Antibody edits against a betaproteobacterial cytochrome c

A phenylalanine sits at the end of the last helix of this cytochrome c from Betaproteobacteria, with aromatic side chains of an antibody Fv gathered around it. Nothing here was measured: the structures and all effects on binding are a model's predictions.

Target sequence: MRKALLLLTIIAATAGSAETEMSMDLMQNIEDTNKSLSSNIALANKQGAGDDAKELTRMFTEVEAHFVQKGGDARNAVDLAKQSKELSAEIASLVSTGKFEPATEAATTLSRTCRTCHTFYKKE

Starting Fv: VH: QVQLVQSEAEVKKPGSSVKVSCKASGGSFNLNFISWVRQAPGQGLEWMGGIVPILGFINYAQKFQGRVTITADKSTSTAYMELSSLRSEDTAVYYCARDDDSNDILTYFNADYWGQGTLVTVSS VL: DIQMTQSPSSLSASVGDRVTITCRASQSIGDDLNWYQQKPGKAPKLLIYAASSLQSGVPSRFSGSGSGTDFTLTISSLQPEDFATYYCQQLLGGSFTFGQGTKVEIK

Numbering runs sequentially along each chain. Antibody residues are marked heavy or light, and all others belong to the target.

That phenylalanine is Phe120, initially touched by heavy Phe33, Phe57, Asn59 and Phe109 and by light Phe96. Heavy CDR-H2 lies against Leu80, Gln83 and nearby threonines, while CDR-H3 meets Arg112 and Arg115.

The first variant changes heavy Ile58 to Glu in CDR-H2, where the isoleucine has no steady target contact. It ranks about level with the start and is not kept. The glutamate only grazes Asn76, so this position probably contributes little.

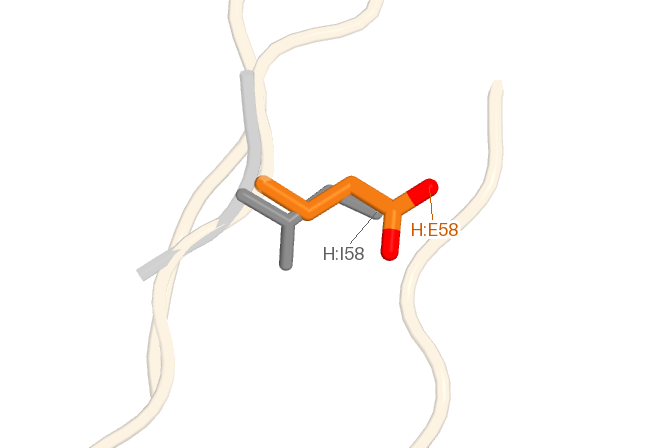
Heavy Ile58 to Glu, with the old side chain gray and the new one orange; target residues, blue in these close-ups, are too distant to appear. Throughout, dashed lines are the polar contacts of just the one model drawn; a bond that most other predictions lack is treated as absent in the text.

Next come heavy Leu55 to Gln, heavy Phe57 to Asp and light Asp32 to Val together. The leucine packs against Thr113 and Thr116 and makes a backbone hydrogen bond with Gln83. The phenylalanine contacts Leu80, Thr116, Phe120 and Tyr121, and the aspartate brushes Arg115. The combination is predicted to destabilize the complex severely, and no reliable pose emerges. Making two hydrophobic CDR-H2 contacts polar is a plausible cause, though no single edit can be blamed.

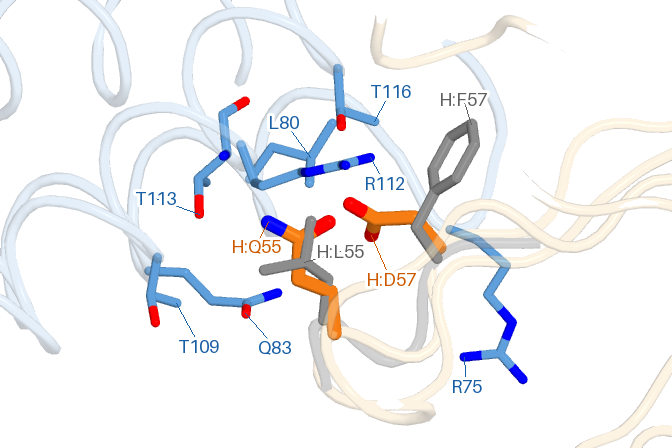
Heavy Leu55 to Gln and Phe57 to Asp, laid onto the earlier pose near Leu80, Gln83, Thr113 and Thr116.

Heavy Asn110, in CDR-H3, makes no consistent contact with the target. Changing it to Leu is predicted to stabilize the complex, and this becomes the running best. The leucine scarcely reaches Arg115, but the pose shifts, and heavy Asp99 and Asp100 both gain salt bridges to that arginine. Heavy Leu31 moves its packing from Thr109 to Arg112, while heavy Tyr108 lets go of Ser111 and Arg112. The benefit seems indirect, coming from better charge pairing in the new pose.

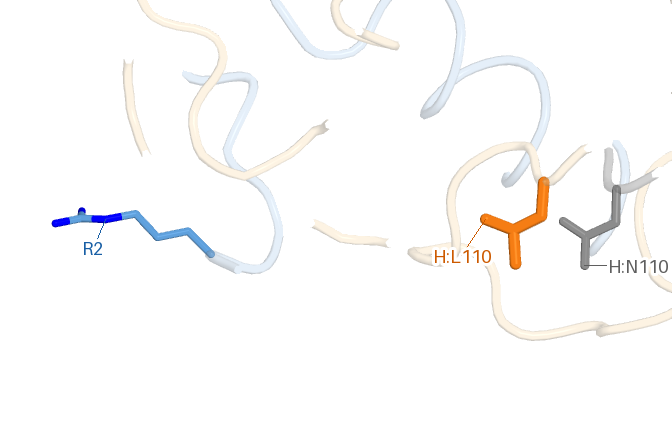
Heavy Asn110 to Leu, shown with target Arg2.

Heavy Asp99 now forms salt bridges with both Arg112 and Arg115, and the next variant changes it to Ile. It ranks lower. Isoleucine finds no lasting partner, and heavy Asp100 also loses its bonds to both arginines. A hydrocarbon side chain cannot balance their charge, which likely unsettles the surrounding network.

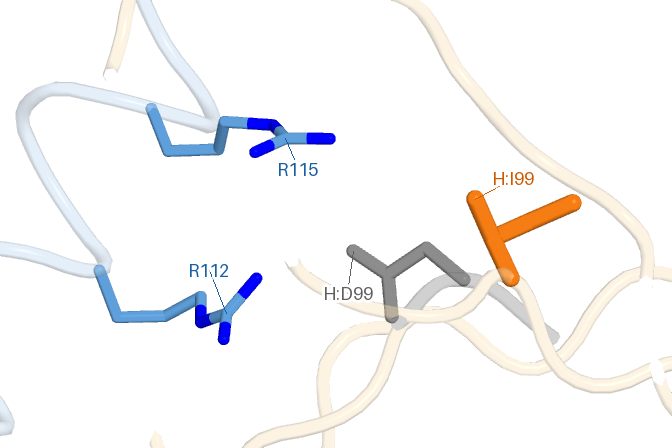
Heavy Asp99 to Ile beside Arg112 and Arg115.

Heavy Asp99 to Asn gives the same arginine-bridging position a neutral group of nearly identical shape. This is predicted to destabilize the complex. Both bridges go, along with arginine bonds from heavy Asp100 and Ser102, and new contacts to Arg112 from heavy Asn103 and Leu55 do not compensate. Shape and polarity apparently cannot stand in for the charge.

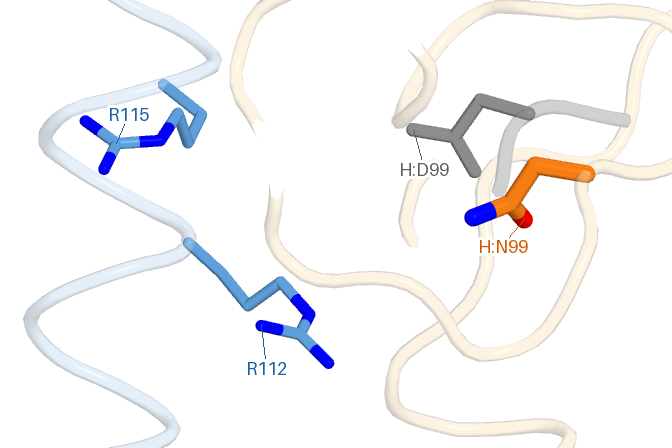
Heavy Asp99 to Asn beside Arg112 and Arg115.

In the current pose, heavy Phe109 of CDR-H3 rests against Thr119. Changing it to Leu leaves the ranking essentially unchanged, so Phe stays. The leucine only skims Arg115, suggesting that the ring's contact is dispensable.

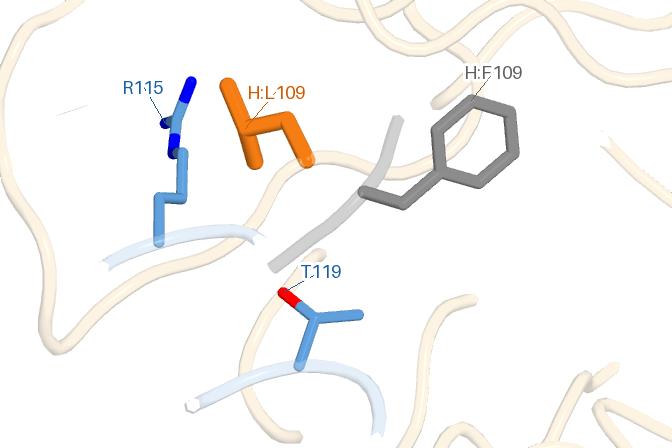
Heavy Phe109 to Leu near Arg115 and Thr119.

Heavy Phe57 to Ser alters the residue spanning Leu80, Thr116, Phe120 and Tyr121. The variant ranks far lower. Serine holds no steady contact, heavy Ile54 leaves Thr109, and heavy Leu55 loses its bond to Gln83. The large ring appears to anchor CDR-H2 on this mostly hydrophobic patch, which would also fit the earlier variant carrying Asp here.

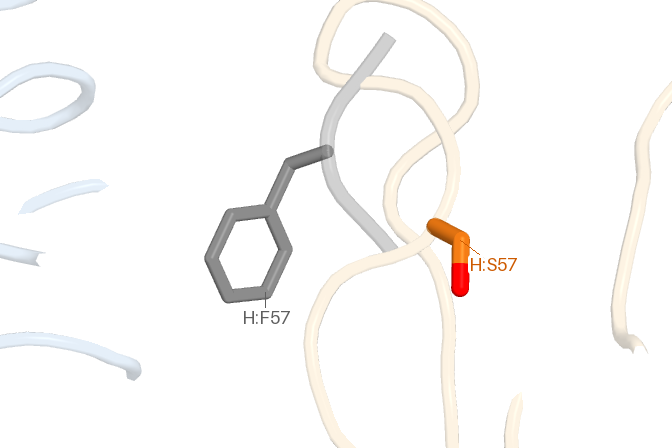
Heavy Phe57 to Ser, with the old binder laid onto the new pose and no target residue close enough to draw.

Heavy Thr107, in CDR-H3, packs against Arg115 and shares a backbone hydrogen bond with it. With Ser there, the predicted stability is much the same, and the running best stands. Serine still hydrogen-bonds to Arg115, so the threonine methyl seems unnecessary.

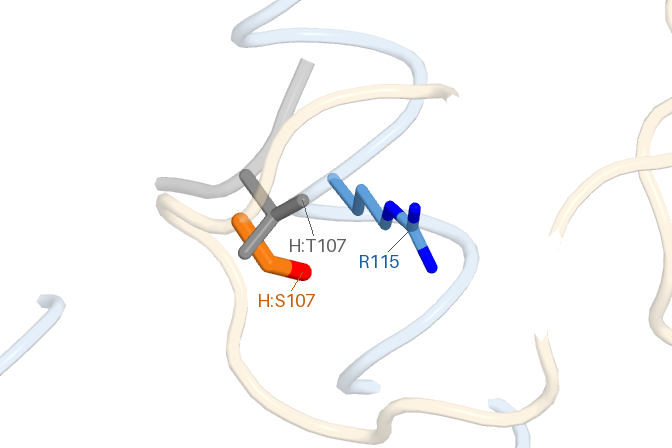
Heavy Thr107 to Ser beside Arg115.

That serine returns in a variant combining heavy Leu106 to Trp, heavy Thr107 to Ser and light Leu92 to Tyr. Heavy Leu106 touches Lys3, Glu31 and His118, the threonine lies on Arg115, and light Leu92, in CDR-L3, meets Lys123. The set ranks higher, and all three edits are carried forward. The tryptophan packs on His118, the serine on Arg115 and the tyrosine on Lys123. Heavy Ile105 gains packing and a backbone hydrogen bond with His118, and heavy Asp104 no longer sits near the like charge of Glu31. A closer fit and less repulsion could explain the gain. Since the serine alone was neutral, the aromatic edits are the likelier contributors, but neither is isolated.

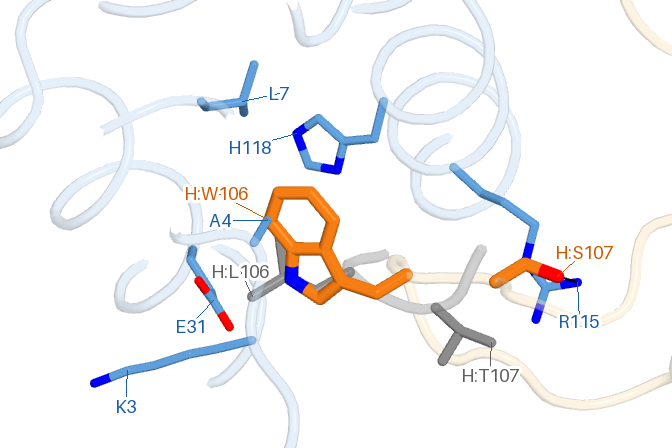
Heavy Leu106 to Trp and Thr107 to Ser near Lys3, Glu31, Arg115 and His118.

Heavy Leu55 to Phe enlarges a residue that packs on Thr113 and bonds to Gln83 through the backbone. The edit is predicted to destabilize the complex. Yet the ring touches Leu80, Gln83, Thr109, Arg112 and Thr113, and the hydrogen bond survives. Heavy Ile105 does lose its packing on His118, but the contacts offer no clear explanation.

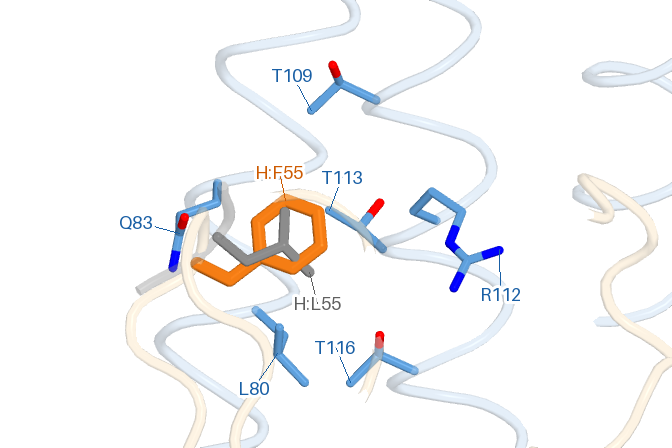
Heavy Leu55 to Phe among Leu80, Gln83, Thr109, Arg112 and Thr113.

Another variant joins heavy Leu31 to Val, heavy Asp99 to Glu and light Ser53 to Val. The CDR-H1 leucine packs against Thr108 and Arg112, with a backbone bond to the latter. The aspartate bridges both arginines, and the CDR-L2 serine has no stable contact. Together they rank lower. Heavy Val31 keeps Arg112 but loses Thr108, and light Val53 stays out of contact. Heavy Glu99 bridges only Arg115, while heavy Asp100 loses both arginine bonds. The longer acid may fit poorly, although its effect is not separable here.

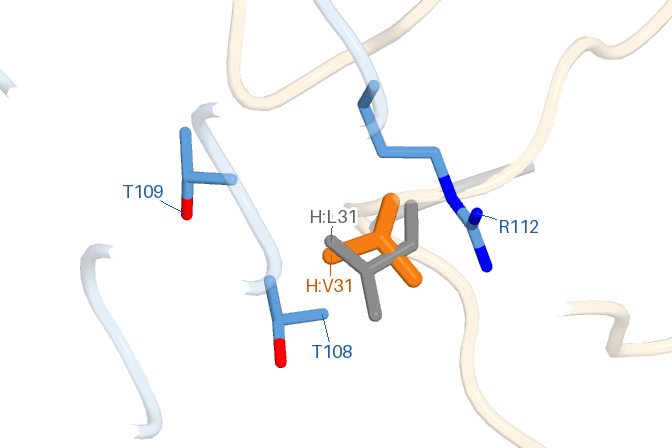
Heavy Leu31 to Val near Thr108, Thr109 and Arg112.

Heavy Asn32 to Ser, heavy Asp101 to Leu and heavy Ser102 to Arg are then tried together. The first two residues lightly touch Arg112, whereas heavy Ser102 makes backbone hydrogen bonds with both arginines and a further bond to Arg115. A large destabilization is predicted. The new serine and arginine hold no steady contacts, the leucine just brushes Thr108 and Arg112, and heavy Asp100 again loses its arginine bonds. Removing an acid and adding a base beside two arginines is probably unfavorable, though the blame cannot be divided.

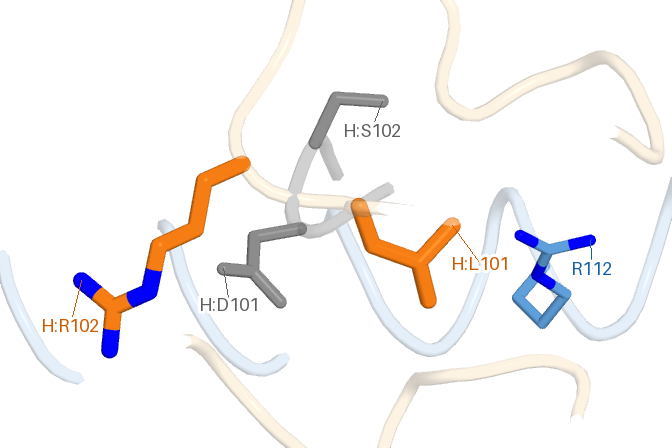
Heavy Ser102 to Arg and Asp101 to Leu near Arg112, with the old binder laid onto the new pose.

Heavy Ser102 to Thr adds a single methyl to the serine that bonds with both arginines. The result falls below the running best. Threonine makes no persistent contact, heavy Asp100 loses its bridge to Arg115, and heavy Ile105 leaves His118. With Arg also losing these bonds, the loop may have room only for a small side chain here.

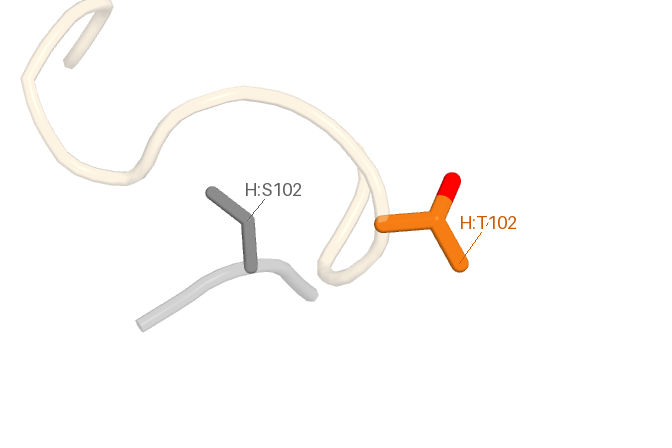
Heavy Ser102 to Thr, with the old binder laid onto the new pose and no target residue within drawing range.

Heavy Trp106, which lies against His118, is changed to Asp. The model predicts a less stable complex. The aspartate has no steady partner, heavy Asp100 releases both arginines, and heavy Leu31 stops packing on Arg112. Leu and Trp both reach His118, so hydrophobic bulk here probably helps seat the loop.

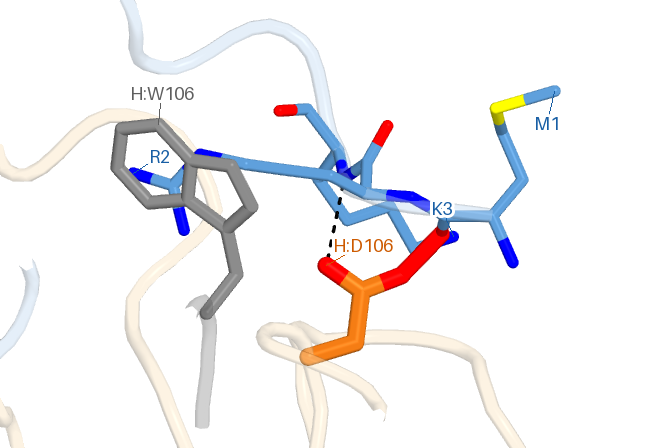
Heavy Trp106 to Asp near target Met1, Arg2 and Lys3, with the old binder laid onto the new pose.

Light Gly94 to Trp puts a large ring in CDR-L3, where the glycine just reaches Phe120. This variant ranks lower. The tryptophan packs on Tyr121, but heavy Phe57 loses that same contact, suggesting that the new ring competes with the existing anchor.

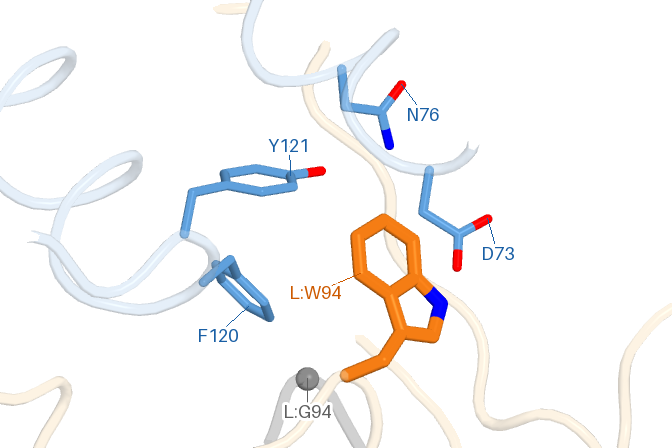
Light Gly94 to Trp near Asp73, Asn76, Phe120 and Tyr121.

The best design overall carries heavy Leu106 to Trp, Thr107 to Ser and Asn110 to Leu, plus light Leu92 to Tyr. It ranks far above the start, and its predicted interface is moderately confident.

Final Fv: VH: QVQLVQSEAEVKKPGSSVKVSCKASGGSFNLNFISWVRQAPGQGLEWMGGIVPILGFINYAQKFQGRVTITADKSTSTAYMELSSLRSEDTAVYYCARDDDSNDIWSYFLADYWGQGTLVTVSS VL: DIQMTQSPSSLSASVGDRVTITCRASQSIGDDLNWYQQKPGKAPKLLIYAASSLQSGVPSRFSGSGSGTDFTLTISSLQPEDFATYYCQQLYGGSFTFGQGTKVEIK

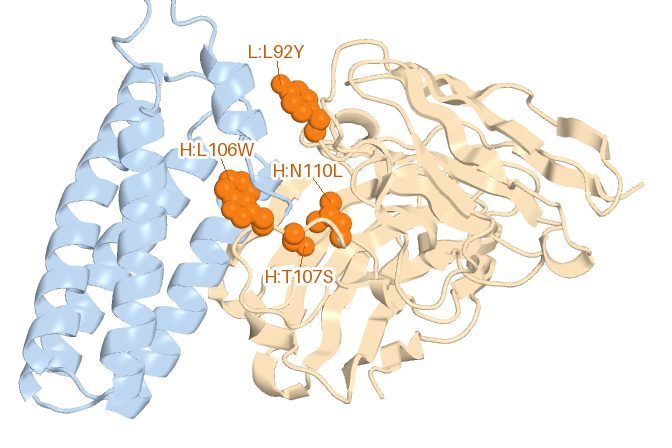
The final complex, with the target pale blue, the binder pale orange and side chains that differ from the start as orange spheres.

For this target, the predictions favor an aromatic ring at heavy 57 covering Leu80, Thr116, Phe120 and Tyr121, with leucine beside it at heavy 55. They favor meeting Arg112 and Arg115 with aspartates at heavy 99 and 100 and a small serine at heavy 102, in a pose that appears with leucine at heavy 110. Around His118 they favor hydrophobic packing from heavy Ile105 and Trp106, the latter gained together with light Tyr92 against Lys123. Heavy 58, 107 and 109 tolerate the substitutions tried. The predictions argue against removing negative charge near the arginines, placing small polar residues at heavy 57 or 106, and adding bulk at heavy 55, heavy 102 or light 94, even when it brings new contacts.